Side-chain swaps in a minibinder against a YokE-like PH domain-containing protein

The target was a YokE-like PH domain-containing protein from unclassified Nitrospirota.

Target sequence: MENDLIARLKEVLTDKNYRDIPLDFVVEHVREAVKGRAIKAFHVNEHIPNGYEDQGAFNLLIVTAGNHLFDCVVGEEYFRYDAVAIKAIDKVQVIDGQWENKETNKTEQFLSLRLSHGDESHIALSLDDAERPSLKALADTILTVRNPEP

Starting binder sequence: MDKEELFEKFRDVIEKAKERKPKYSPKEILRQLLKILLEFKFDNPDPSFDDINDLLSDFYSDFPDFFGFFDDDDFSFDFDFRFRF

In silico complex, binder last:
Amino acid sequence: MENDLIARLKEVLTDKNYRDIPLDFVVEHVREAVKGRAIKAFHVNEHIPNGYEDQGAFNLLIVTAGNHLFDCVVGEEYFRYDAVAIKAIDKVQVIDGQWENKETNKTEQFLSLRLSHGDESHIALSLDDAERPSLKALADTILTVRNPEP
Amino acid sequence: MDKEELFEKFRDVIEKAKERKPKYSPKEILRQLLKILLEFKFDNPDPSFDDINDLLSDFYSDFPDFFGFFDDDDFSFDFDFRFRF
């Protein structure tokens, strides 16, 4: 799973908004944050404002063994994160919808997830079929921990 | 979040996008606007907000210059979302 995350990061860091962020910087900070726990799922939120600033940063969501969610903000020379136990998440909200891509004339599916704990929340978004599998895997992992078999 | 905050945040995204260099692509703008819409919808699950098109119609009436930005030759954008839950 870490190799899959590194491969995704390589792809993200080719984007004009993120290409000044060194891959080794991000990988080293992720390793420091998760402290050797296995990564169970991850998702990258691109171009979504998250109270940081701005245009040169992206959001990285990671679920680890030990069932913690790491909500990371990554930019040039900037890495911060919050870690929350998944069992402390008190609300999981899902919207699955459609939008029309005028550049391709295709109707595309978006998937959105909001995770709430107390007064804080985290929003993750997938705009298309390329982004959807990682968000679905993240959501499924979180929901399985919160709602094991009935 | 309420309707006034939604519209204020929408305007903020557009104002920042007007000044940005390099320009955001339409998809990059969509992500930012959709996040705000989702925050609103997640906060207002009442079925009266299921018709997002009525809400967006009110915004367009209050901010008529919005379409001028998106009707530029380099930039075309159309919000036509149907939310089902």

All structures were predicted, and effects on binding were assessed from those models rather than measured.

Trial 1. R84K was predicted to weaken binding relative to the starting design, the initial reference. In the binder's C-terminal loop, R84 had grazed target D96, whereas lysine formed a backbone hydrogen bond with target Q98. These contacts did not explain the loss, and the swap was dropped.

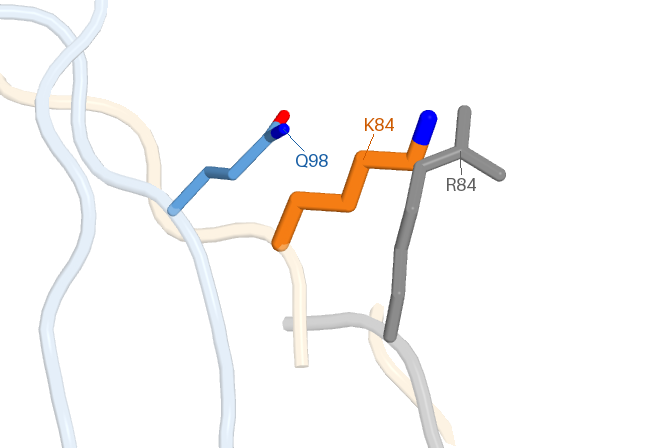
R84K near target Q98, with the old binder laid onto the new pose, the old side chain gray, the new one orange and target residues blue. Here and below, any dashes link polar atoms that lie close in one sampled model; a bond that most other predictions lack is treated as absent in the text.

Trial 2. According to the structural model, E28L, L34F and K35L together increased binding. All lay in binder helix 2. E28 had bridged to target K16 but sat near the like-charged D15; leucine instead packed against target E46, H47 and I48. F34 kept leucine's contacts with target F110 and L125 and added W99 and L127. L35 exchanged target I48 for H47, I123 and L125. Fuller burial of nonpolar surface probably helped, although no swap could be credited alone. This design became the reference.

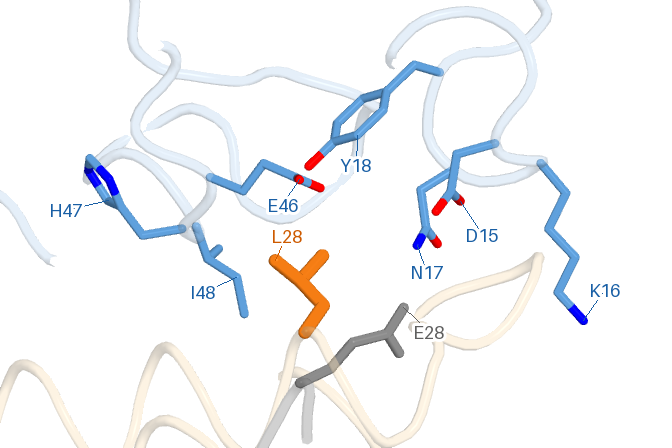
E28L with target D15, K16, N17, Y18, E46, H47 and I48.

Trial 3. The R84T variant was predicted to be on par with the reference. Threonine gave up arginine's packing on target Q98 and T107 but kept the backbone hydrogen bond to Q98, which needs no particular side chain. The reference was unchanged.

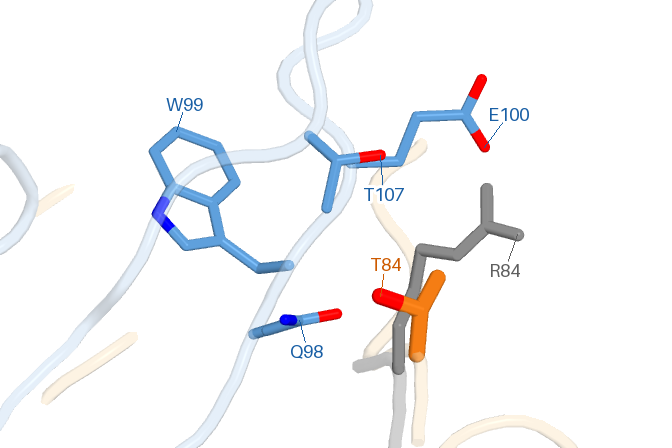
R84T with target Q98, W99, E100 and T107.

Trial 4. K16N, Y24V and R82N were together predicted to weaken binding. In binder helix 1, N16 lost lysine's salt bridge to target E53. In the following loop, V24 still touched target I48 but lost tyrosine's packing and hydrogen bond with E53. N82 packed on target E100 without the former backbone hydrogen bond. Any of these losses could have contributed, and the set was dropped.

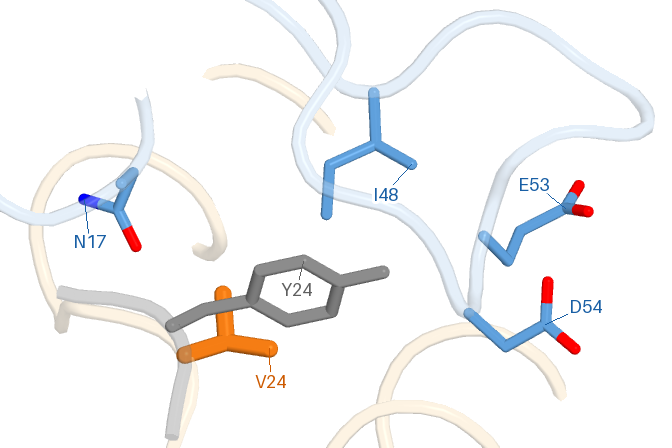
Y24V with target N17, I48, E53 and D54.

Trial 5. In the structural model, K16P, I29L and F42M greatly decreased binding. Binder F42, in helix 2, had covered target Q93, V94, I95, S112, R114 and I123; methionine no longer reached V94 or I123. P16 lost its hold on target E53 and, as proline often does, may have disturbed its helix. Binder position 29 had no steady target contact with either side chain. None was kept.

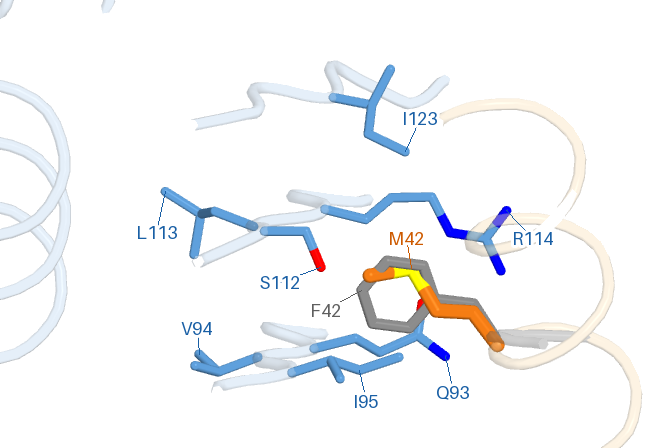
F42M with target Q93, V94, I95, S112, L113, R114 and I123.

Trial 6. The E39L variant was predicted to bind far more loosely than the reference. In helix 2, E39 had only brushed target R114 and I123, while leucine packed on I123. Removing an acid near R114 may have been costly, and binder R20 lost its hydrogen bond to the target Q55 backbone, but these changes hardly explained so large an effect. E39 was retained.

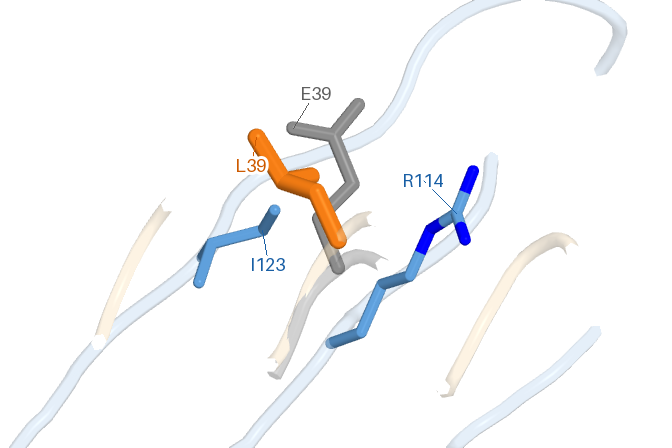
E39L with target R114 and I123.

Trial 7. F49D had essentially no predicted effect on binding. The phenylalanine in binder helix 3 had packed on target I95 and F110, whereas aspartate made no steady contact. That packing appeared dispensable, perhaps because helix 2 also covered both residues. The reference stood.

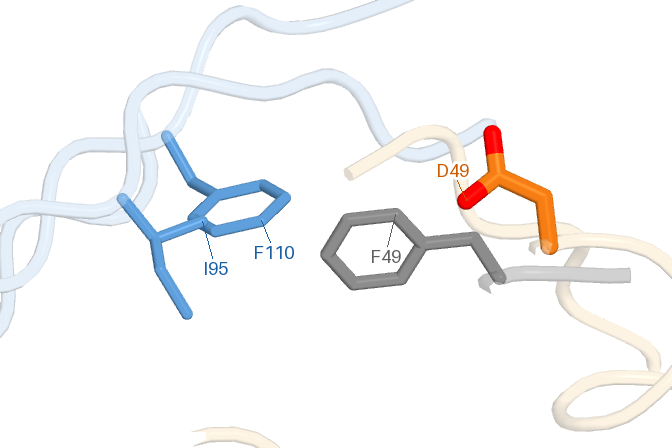
F49D with target I95 and F110.

Trial 8. According to the model, L28I, Q32E and F42Y, all in helix 2, left binding about the same. I28 kept target I48 but exchanged E46 and H47 for N17 and Y18. E32 preserved glutamine's hydrogen bond to the target I48 backbone and added one to H47. Y42 retained much of phenylalanine's packing and hydrogen-bonded to target S112 and the I95 backbone, suggesting that this site could accommodate a hydroxyl on the ring. The swaps were not adopted.

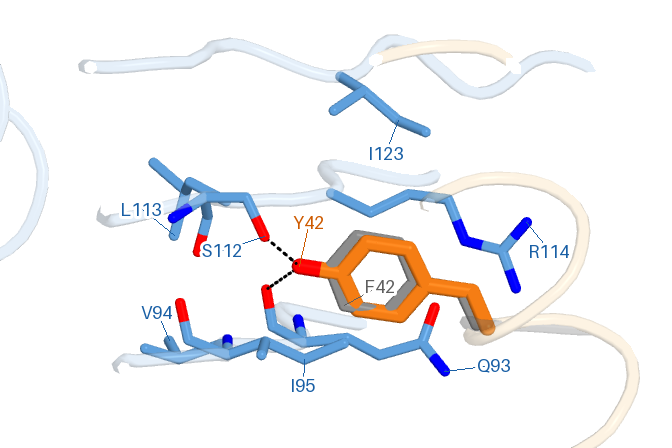
F42Y with target Q93, V94, I95, S112, L113, R114 and I123.

Trial 9. The variant carrying F42L, D80Q and R84Y was predicted to be a looser binder than the reference. L42 lost contact with target V94, S112 and I123. In the C-terminal loop, Y84 lost the backbone hydrogen bond to target Q98, while Q80, like the aspartate before it, only skimmed the target. Reduced coverage at binder position 42 was a plausible cause but was not isolated. The set was discarded.

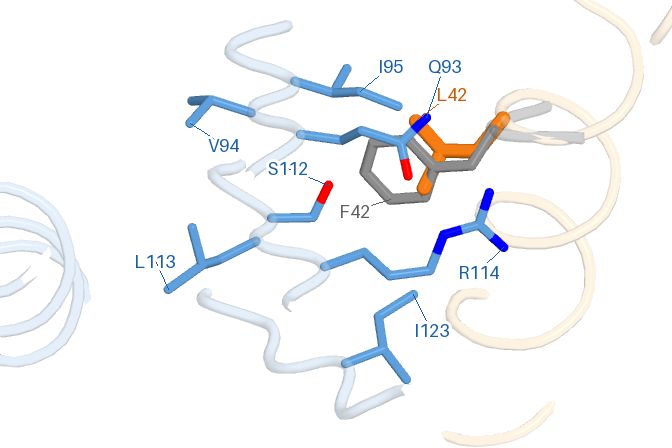
F42L with target Q93, V94, I95, S112, L113, R114 and I123.

Trial 10. Q32N, F42N and D78E were predicted to weaken binding. N32 kept the hydrogen bond to the target I48 backbone, but the small, polar N42 contacted only target R114, abandoning the rest of phenylalanine's patch. In the C-terminal loop, E78 lost a hydrogen bond to target E103. New salt bridges, from binder K27 to target D128 and E131 and from binder E39 to target R114, apparently did not compensate. The reference was retained.

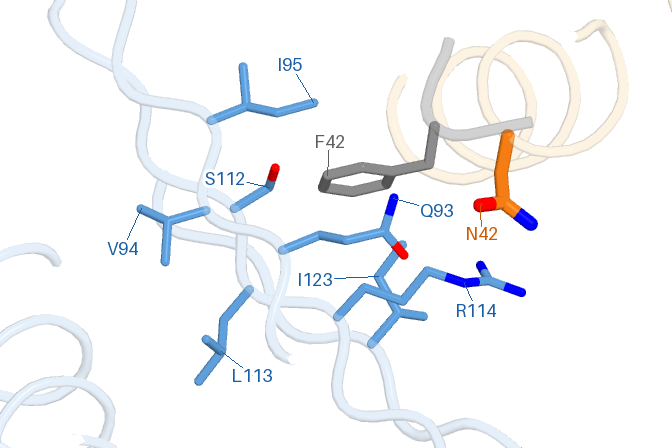
F42N with target Q93, V94, I95, S112, L113, R114 and I123.

Trial 11. According to the structural model, L38Y, K41M and F42M in helix 2 sharply decreased binding. Binder L38 had packed on target F110, S112 and L125, and binder K41 on target I95, beside the F42 patch. The variant could not be placed reliably on the target, so its contacts were unknown. A rigid tyrosine may have crowded position 38, but the ring at 42 was removed at the same time. All were dropped.

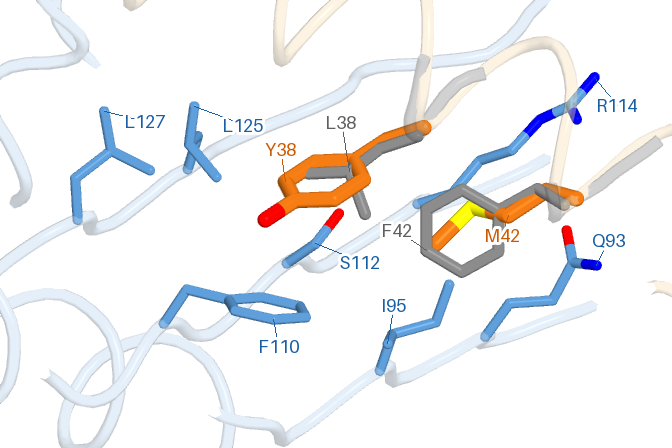
F42M and L38Y with target Q93, I95, F110, S112, R114, L125 and L127.

Trial 12. The F34Y variant was expected to bind much more loosely than the reference. Tyrosine kept target W99 and L127 but lost F110 and L125, and binder L35 and F42 both lost target I123. The added hydroxyl probably fitted poorly in this nonpolar site, where burial would cost it its hydrogen bonds to water. F34 was retained.

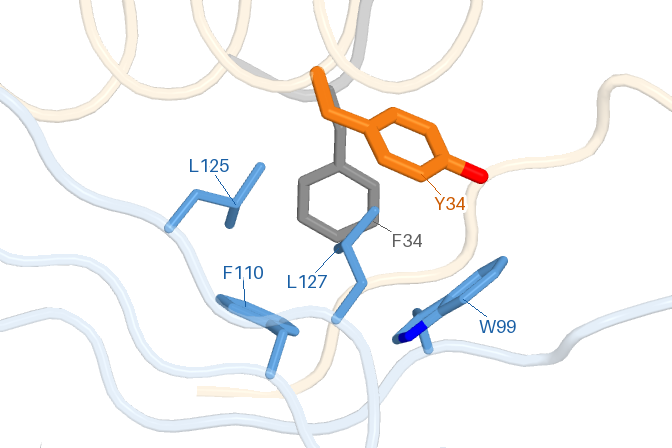
F34Y with target W99, F110, L125 and L127.

Trial 13. F81L was predicted to have no appreciable effect on binding. Both side chains packed on target W99 from the binder's C-terminal loop, suggesting that this contact did not require a ring. The reference was unchanged.

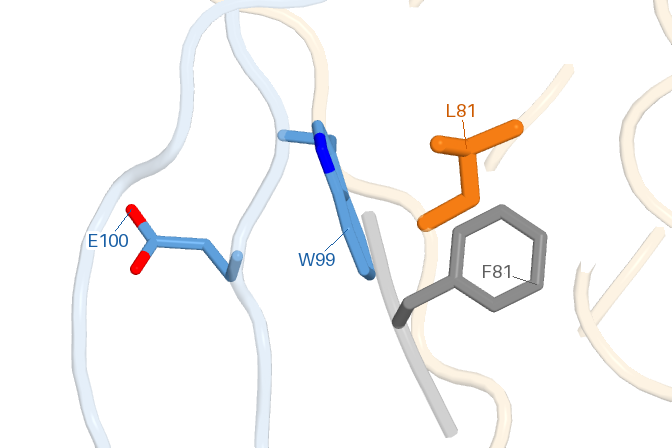
F81L with target W99 and E100.

Trial 14. In the model, Q32S, D78I and F79K left binding essentially unaffected. Serine preserved glutamine's packing and hydrogen bond with target I48. I78 lost aspartate's contacts with target K102 and E103, and binder position 79 made no steady contact before or after. The links from binder K16 to target E53 and binder R20 to target Q55 also disappeared, so neither seemed essential, although that lysine found new contacts at target I48 and P49. The swaps were not adopted.

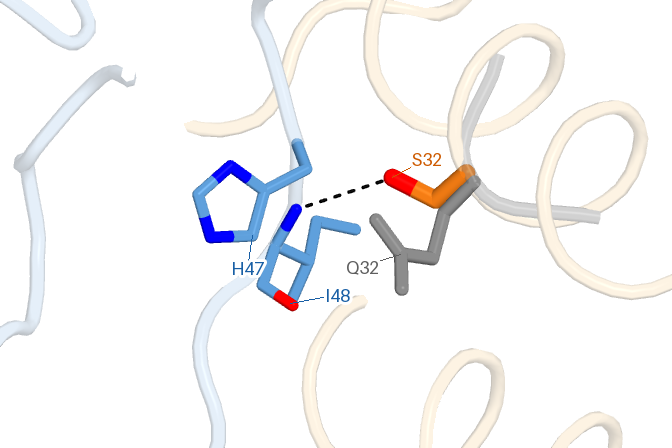
Q32S with target H47 and I48.

Trial 15. The D80A variant was computed to bind about as tightly as the reference. Aspartate had only grazed target K102, and alanine similarly grazed E100 and K102, so this loop side chain probably contributed little. The reference stood.

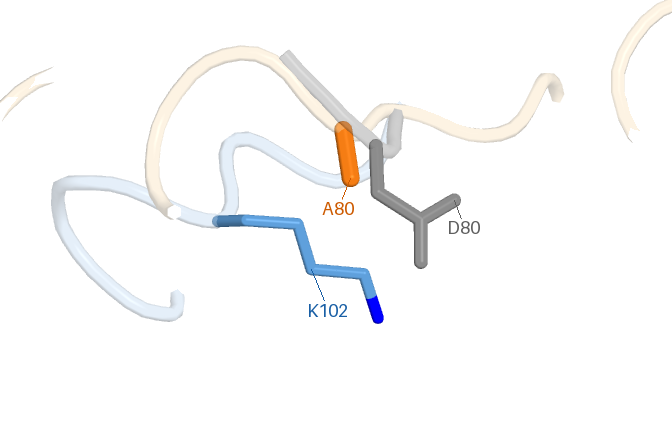
D80A with target K102.

Trial 16. L38M was predicted to improve binding. Methionine kept target F110 and S112 and exchanged L125 for I95. Binder F42 also gained packing on target L113, and binder Q32 a hydrogen bond to target H47. The flexible, unbranched side chain may have fitted between helix 2 and the target strands better than leucine. This design became the reference.

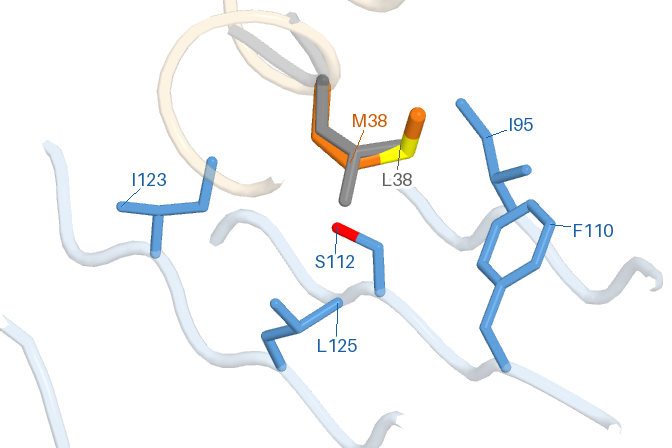
L38M with target I95, F110, S112, I123 and L125.

Trial 17. According to the structural model, R84K left binding to the target about the same. Lysine preserved arginine's backbone hydrogen bond to target Q98, packing on Q98 and T107, and salt bridge with E100. The contrast with trial 1 suggested that the swap's effect depended on the surrounding interface. R84 was retained.

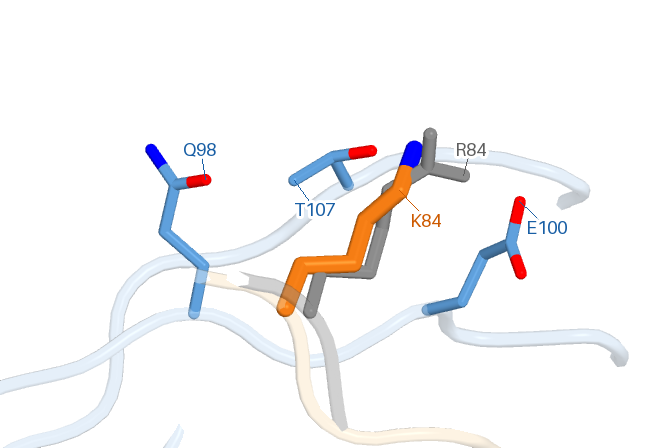
R84K with target Q98, E100 and T107.

Trial 18. The Q32S variant was predicted to match the reference. Serine lost the hydrogen bond to target H47 but kept the one to the I48 backbone, while binder K9, D12 and V13 gained contacts with target N50, G51 and I48, respectively. A small polar side chain seemed sufficient here. The reference was unchanged.

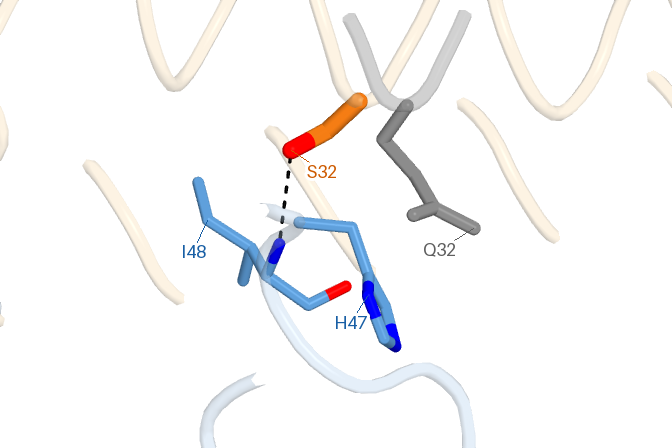
Q32S with target H47 and I48.

Trial 19. F10Q was predicted to weaken binding greatly. Neither side chain at this helix 1 position contacted the target steadily, yet the pose shifted. Binder S25 lost a hydrogen bond to target N17, binder L28 its packing on target H47, and binder R31 a hydrogen bond to the target L125 backbone. F10 may have supported the binder's own fold, and it was retained.

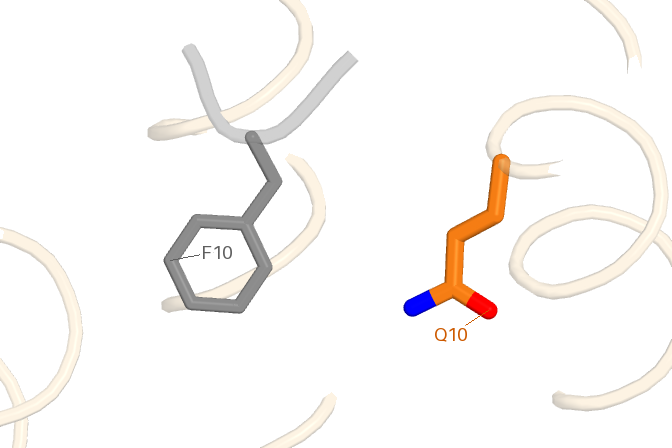
F10Q, with the old binder laid onto the new pose and no target residue close enough to be drawn.

The best design came from trial 16 and carried E28L, L34F, K35L and L38M. It had a confidently modelled interface and was predicted to bind far better than the starting design.

Final binder sequence: MDKEELFEKFRDVIEKAKERKPKYSPKLILRQLFLILMEFKFDNPDPSFDDINDLLSDFYSDFPDFFGFFDDDDFSFDFDFRFRF

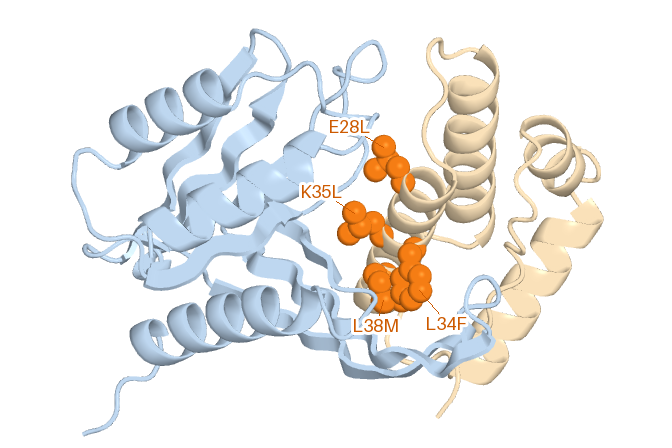
The whole final complex, with the target pale blue, the binder pale orange and side chains that differ from the start as orange spheres.

The predictions favored a largely nonpolar face on binder helix 2. This comprised an aliphatic residue at 28 against target I48, phenylalanine at 34 among target W99, F110, L125 and L127, leucine at 35 against target H47, I123 and L125, and methionine at 38 over target I95, F110 and S112. Position 42 appeared to need an aromatic ring across target Q93, I95 and R114, although it was only varied alongside other swaps.

Polar contacts bordered this face. Binder R31 and D43, neither of them varied, paired with target E131 and R114, and several polar side chains at 32 could bond to the target I48 backbone. Binder R82 and R84 made backbone hydrogen bonds with target E100 and Q98, while positions 49, 80 and 81 tolerated the swaps tried.

The predictions argued against tyrosine at binder position 34, leucine at 39 and glutamine at 10, even though that last position lay off the interface. Less certainly, they disfavored tyrosine at 38, proline at 16 and nonaromatic residues at 42.